# Designing a nanobody against a GIY-YIG domain-containing protein

The target is a bacterial GIY-YIG domain-containing protein.

Target sequence: MKVFVYIVKCVDNSLYTGISKNLKNRLWQHNNSKLVAKSLRGKLPVVLVYSETHKTMGEALKRESEIKSWRREKKLKLINSLH

Starting nanobody, numbered sequentially along the chain: QVQLQESGGGLVQPGGSLRLSCAASGFPFKKYNMYWVRQAPEKGLEWVSTIDSILGFTYYADSVKGRFTVSRDNAKNTLYLQMNSLKPEDAAQYYCAKDNFYSVKPAFDYRGQGTQVTVSS

This is the structural model for those sequences.
């Protein structure tokens, strides 16, 4: 099983952390449908800036919670580690 | 040093097509999200399109959806914008831009000199 933990950047330059088994579909939902996360309404479009995979939903949820607890600068360090 | 050079602009009739190119150097192009933005006279910058570096997803402003297509060629360090069904309101200076995640402002701090698109009736 493959579960994505991802970060998107919103139009206001804010960062949102999410989780999905199908990242392509989830990003489409955020940008094109009423299934967008409530906190992202008014901040569209969102653009993918980071993703990582985990073998289980439990591992992914733990990681998502960890990243969500970080200040913006720490999230940016994670994003920039790919560069 | 980051360098971005736009080309392919010109004069076109309404309903016509143009293909813009953006040649990039001085940074690892394939690792960065890339943007097209435009500016009409006496207006601010308007976001047009983005292509991400993670999965290659494309993103468009509502005003251009279905008419414009962004793409990239990482082997050539080149970003493209195919513009179809052009309208007078698309006339602008078009810029490509490299993402900058460190700014609290929109991430259009690195852009080229631009290429002019003119649509005449």

Every structure and every effect on binding described here comes from computation rather than experiment.

## Variant 1

Problem: Binder I54 rests against target L48 and V49, binder F101 against target V49, I79 and H83, and binder V104 grazes target N13. What do I54V, F101L and V104R do together?

Solution: Predicted affinity increases, and this variant becomes the baseline, the design on which further changes are made. V54 keeps its partners and adds target Y50. L101 lies against target K9 and V49, and its backbone hydrogen-bonds to target R72, while R104 only brushes target D12 and N13. The smaller hydrophobic side chains may let the loops settle closer, but no change is isolated.

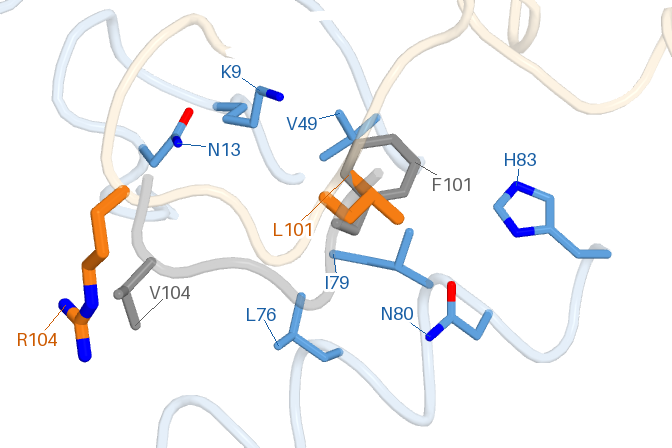
F101L and V104R near target K9, N13, V49 and I79, with old side chains gray, new ones orange and target residues blue. Dashes in these pictures mark polar contacts in a single prediction; the text counts only contacts that most of the models share.

## Variant 2

Problem: In CDR1, binder N33 hydrogen-bonds to the backbone of target L48. How does N33E fare?

Solution: It ranks far worse, so the baseline stands. No reliable binding pose emerges. Glutamate is longer, charged and unable to donate a hydrogen bond, so it probably cannot replace the amide.

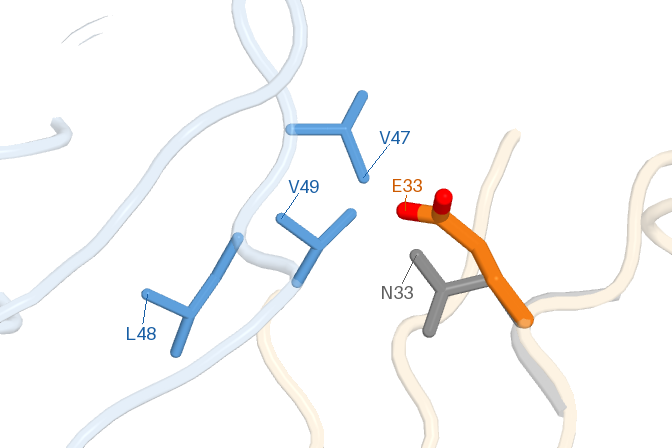
N33E overlaid on the baseline pose, beside target V47, L48 and V49.

## Variant 3

Problem: In CDR3, binder P106 makes glancing contact with target V11. What follows from P106L?

Solution: The modelled interaction gets stronger, and the change is kept. L106 merely skims target N13, but the backbone of binder A107 gains a hydrogen bond to target K9, while binder K31 loses contact with target L82. Removing the rigid proline may free the neighbouring backbone to reach K9.

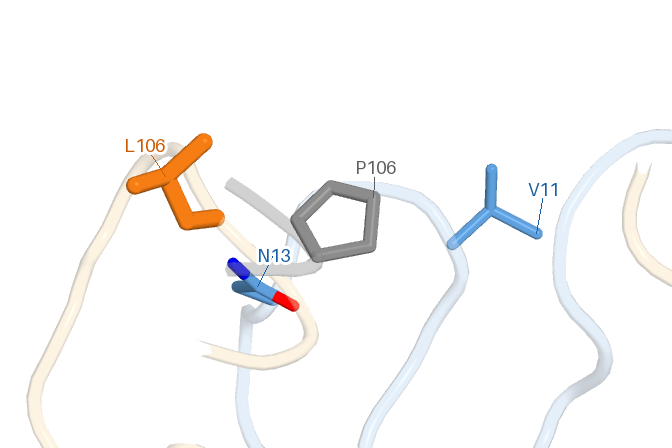
P106L with target V11 and N13.

## Variant 4

Problem: Binder L55 in CDR2 leans on target L48, while binder F108 in CDR3 has no lasting target contact. What is the effect of L55M with F108Y?

Solution: The pair is expected to enhance affinity and joins the baseline. M55 still meets L48, Y108 still lacks a steady partner, and binder Y32 gains contact with target H83. Flexible methionine may fit this hydrophobic spot better, though the contacts offer no clear explanation.

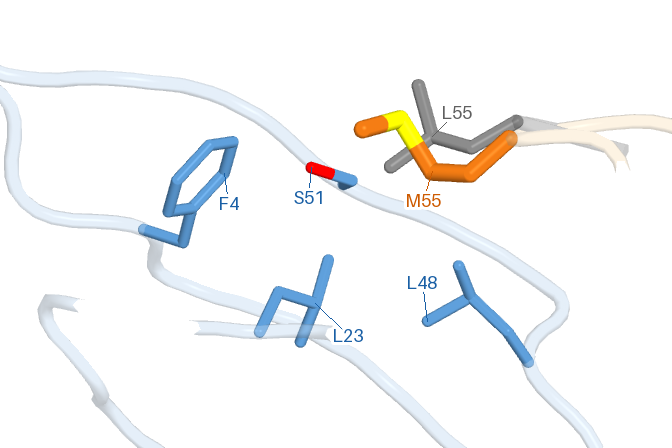
L55M among target F4, L23, L48 and S51.

## Variant 5

Problem: Binder N33 bonds to the target's L48 backbone, and binder F57 covers target L23, K24, L27 and L48. Binder Y102 touches target L76 and hydrogen-bonds to N80. What happens with N33D, F57Q and Y102P?

Solution: Predicted affinity decreases sharply, and all are discarded. The binder cannot be placed with confidence. Losing a hydrogen-bond donor, putting a polar group on a leucine-rich patch and constraining CDR3 could each contribute.

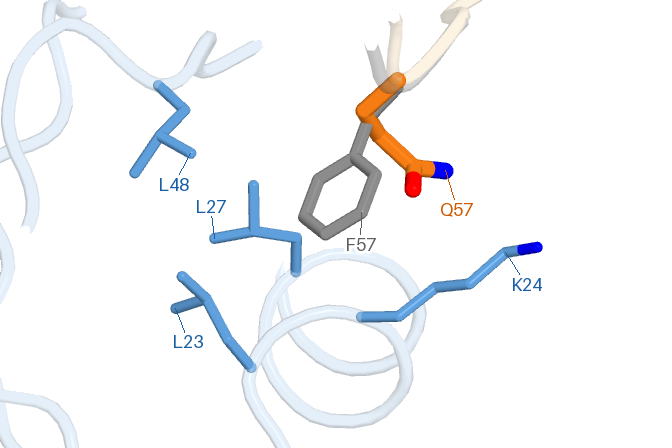
F57Q overlaid on the baseline pose, with target L23, K24, L27 and L48.

## Variant 6

Problem: In CDR2, binder D52 contacts target L48, and binder V54 lies along the target strand from L48 to Y50. Where does a variant with D52N and V54I rank?

Solution: Far below the baseline, which stays. Yet N52 adds a hydrogen bond to the L48 backbone, and I54 additionally reaches target L82. These contacts do not explain the loss, and they show that touching more of the target need not help.

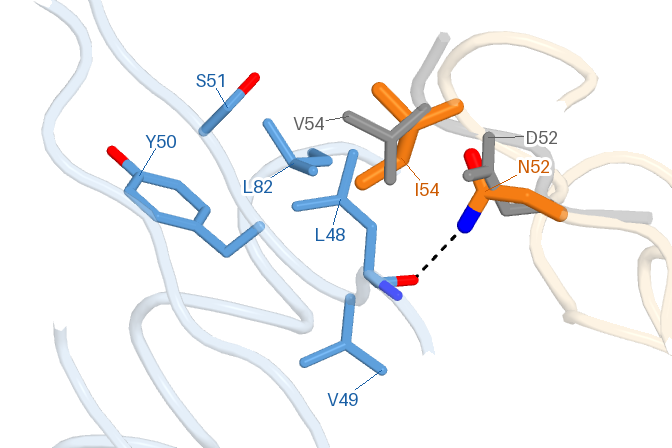
V54I and D52N beside target L48, V49, Y50 and L82.

## Variant 7

Problem: Binder K31 touches and hydrogen-bonds to the target's terminal H83. The backbones of binder S103 and A107 bond to target N13 and K9, respectively. What comes of K31R, S103N and A107G?

Solution: The variant ranks better and becomes the baseline. R31 contacts and hydrogen-bonds to both target L82 and H83, and G107 keeps the K9 bond. N103 only grazes N13, whose bond passes to the backbone of binder R104, and binder K65 loses a bond to target N32. Arginine's reach may help, but the credit cannot be divided.

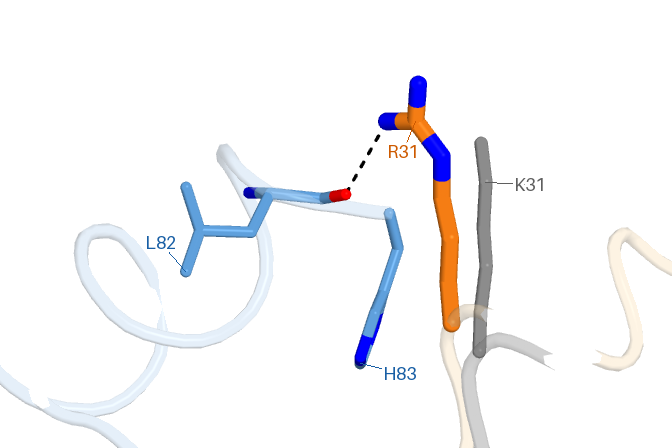
K31R with target L82 and H83.

## Variant 8

Problem: Binder Y35 hydrogen-bonds to target K9. What does Y35D do?

Solution: The modelled interaction gets much weaker, so tyrosine stays. D35 makes no persistent target contact, and binder G107 also loses its bond to K9. Binder R104 no longer sits near the like-charged target R72, but any relief is insufficient. Although its charge suits lysine, aspartate is probably too short to reach it.

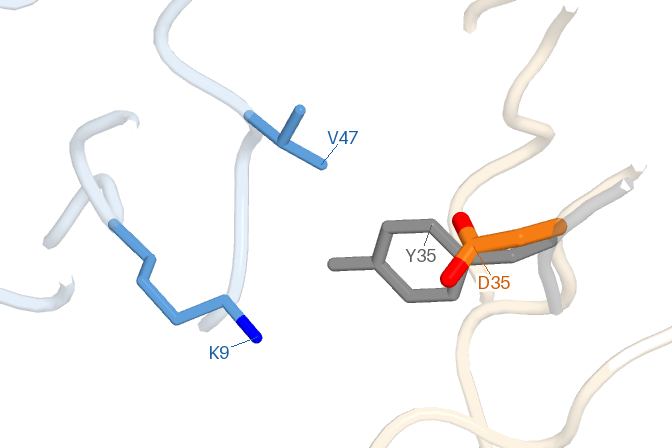
Y35D with target K9 and V47.

## Variant 9

Problem: Binder Y59 rests on target V47 and hydrogen-bonds to the L48 backbone, while binder D99 forms a salt bridge with target K9. How do Y59A and D99L affect the design?

Solution: They are expected to reduce affinity greatly and are dropped. No dependable pose is found. Alanine lacks the ring and hydroxyl, and leucine lacks the charge, so either loss might be responsible.

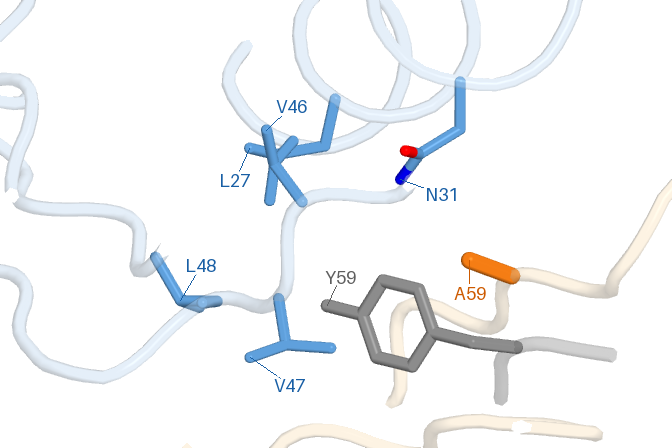
Y59A near target L27, N31, V47 and L48.

## Variant 10

Problem: Binder Y32 touches target H83, binder V54 now spans target L48 to S51, and binder F57 covers target L23, K24, L27 and L48. What should we expect from Y32F, V54K and F57N?

Solution: A large decrease in predicted affinity leaves the baseline in place. The complex has no trustworthy arrangement. Charged and polar side chains at 54 and 57 plausibly suit this largely hydrophobic surface poorly, though Y32F may also matter.

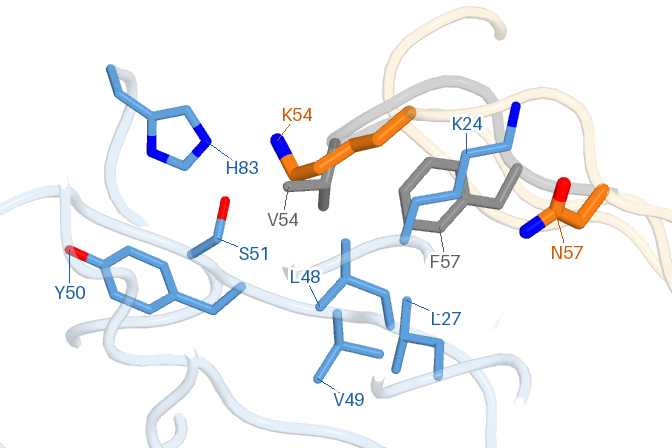
V54K and F57N near target K24, L27, L48 and Y50.

## Variant 11

Problem: Binder Y32 meets target H83, while binder N33 and Y59 both bond to the target's L48 backbone, with Y59 also touching target V47. What about Y32H, N33W and Y59F?

Solution: This combination ranks far worse and is set aside. Its placement on the target is uncertain. Phenylalanine lacks the bonding hydroxyl and tryptophan may crowd the strand, so both bonds to L48 are probably compromised.

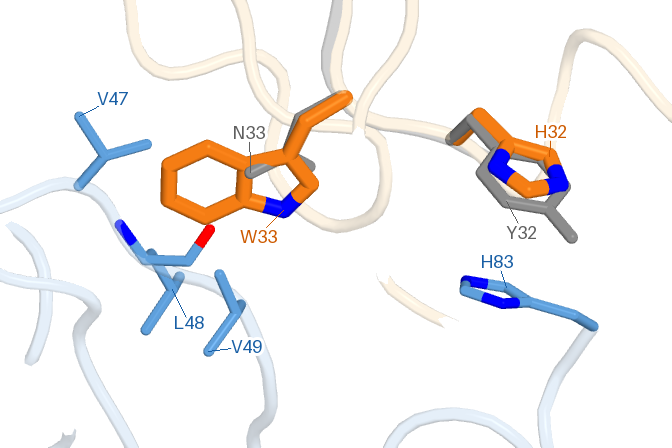
N33W and Y32H overlaid on the baseline pose, with target V47, L48, V49 and H83.

## Variant 12

Problem: Binder R31 bonds to target L82 and H83, binder Y32 touches H83, and binder Y102 contacts target L76 and bonds to N80. What results from R31M, Y32S and Y102F?

Solution: The modelled interaction becomes far weaker, and none is kept. M31 touches only L82, S32 has no steady partner, and F102 meets L76 and N80 without a hydrogen bond. Binder K65 regains its bond to target N32, but the lost polar bonds and H83 contacts likely outweigh it.

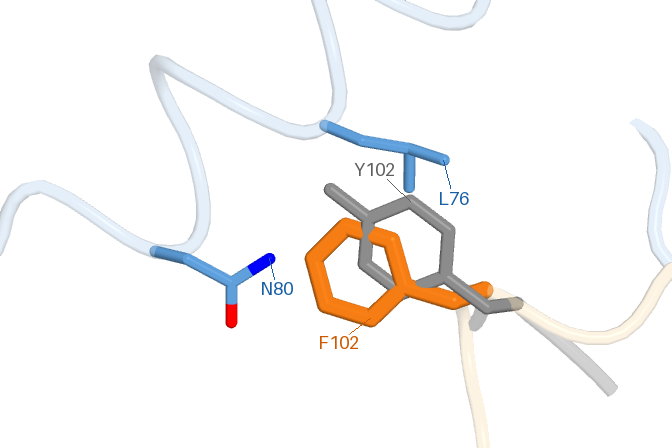
Y102F with target L76 and N80.

## Variant 13

Problem: Binder R31 holds target L82 and H83, binder N33 bonds to target L48, and the binder's G107 backbone bonds to target K9. How do R31M, N33W and G107H fare?

Solution: Predicted affinity falls steeply, so the baseline holds. With no credible pose, new contacts cannot be assigned. Large rings at 33 and 107 may not fit, and methionine cannot reproduce arginine's side-chain hydrogen bonding.

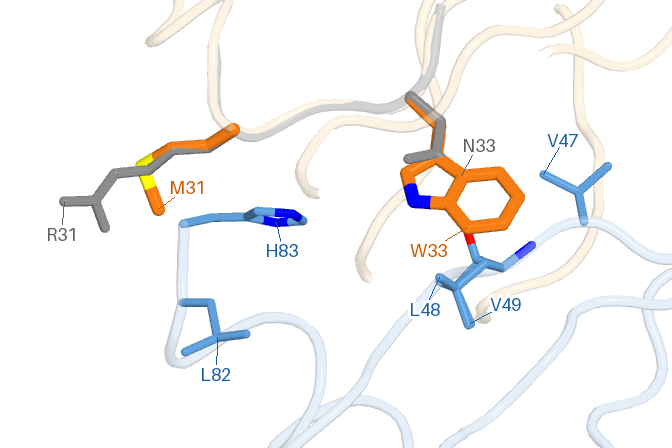
R31M and N33W overlaid on the baseline pose, near target L48, L82 and H83.

## Variant 14

Problem: Binder N103 lightly touches target N13. What does restoring serine through N103S do?

Solution: Predicted affinity is essentially unchanged, and the baseline keeps asparagine. The S103 backbone takes the N13 bond back from binder R104, and binder K65 bonds to target N32. The loop seems able to engage N13 about equally well either way.

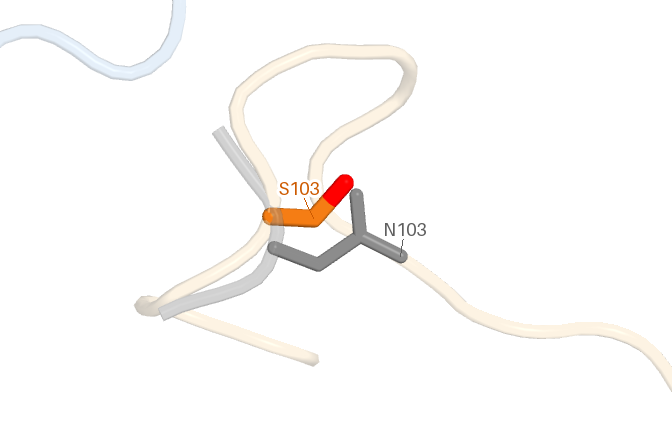
N103S, with no target residue near enough to be drawn.

## Variant 15

Problem: Binder R31 engages target L82 and H83, and binder M55 sits against target L48. What happens with R31Y and M55V?

Solution: The variant ranks worse and is not adopted. Y31 keeps its H83 contact and backbone hydrogen bond but loses L82, while V55 still touches L48. The missing L82 bond may account for this, although the shorter, branched valine could contribute.

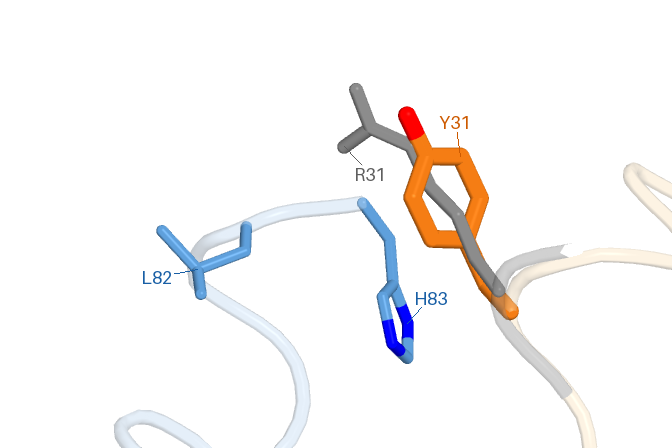
R31Y with target L82 and H83.

## Variant 16

Problem: Binder N33 bonds to the target's L48 backbone, and binder V54 lines target L48 to S51. What do N33I and V54I bring?

Solution: They are expected to reduce affinity substantially, so the baseline remains. I33 touches target V47 but loses the bond, and I54 loses S51. Binder M55 gains target F4 and L23, while binder L101 loses target L76 and binder G107 its bond to target K9. The missing amide is a likely cause, though V54I also appears in the poorly ranked variant 6.

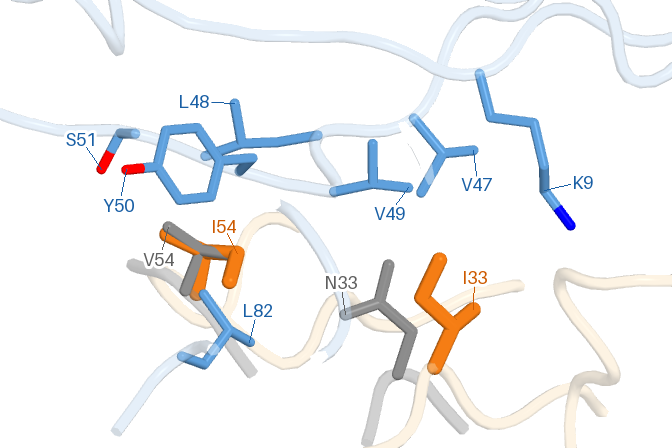
V54I and N33I along target V47 to S51, with K9 and L82.

## What this target wants from a binder

The best design is variant 7, which ranks far better than the start and has a confidently predicted interface. It carries K31R, I54V, L55M, F101L, S103N, V104R, P106L, A107G and F108Y.

Final sequence: QVQLQESGGGLVQPGGSLRLSCAASGFPFKRYNMYWVRQAPEKGLEWVSTIDSVMGFTYYADSVKGRFTVSRDNAKNTLYLQMNSLKPEDAAQYYCAKDNLYNRKLGYDYRGQGTQVTVSS

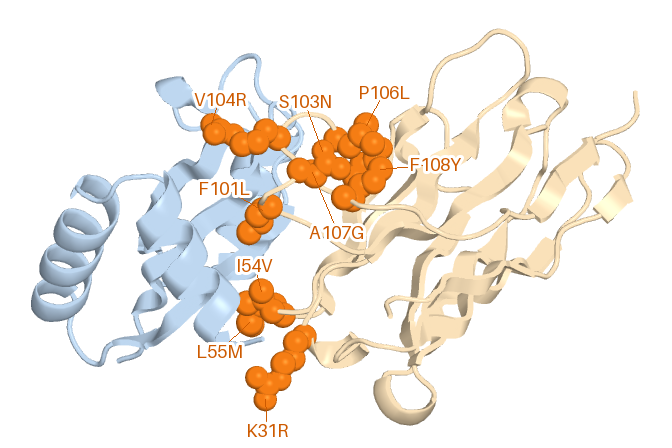
The final complex, with the target pale blue, the binder pale orange and side chains that differ from the start as orange spheres.

Along the target's V47 to S51 strand, the predictions favor binder N33 and Y59 as hydrogen-bond partners for the L48 backbone. Hydrophobic binder residues surround them: compact V54, flexible M55 and aromatic F57, which also covers the neighbouring target helix.

Around target K9, they favor an acid at binder 99, tyrosine's reach at 35, and a CDR3 backbone able to bond to target K9 and N13, with leucine preferred to proline at 106. Toward the target's C-terminus, the favored binder offers R31 and Y102 for hydrogen bonds, and Y32 and L101 for packing. Binder position 103 accepts serine or asparagine.

The predictions argue against replacing binder N33, shortening Y35 to aspartate, making 54 and 57 polar, or removing the hydroxyls at 59 and 102. Only positions 33, 35, 103 and 106 are changed alone, so the other preferences remain inferences from combined changes.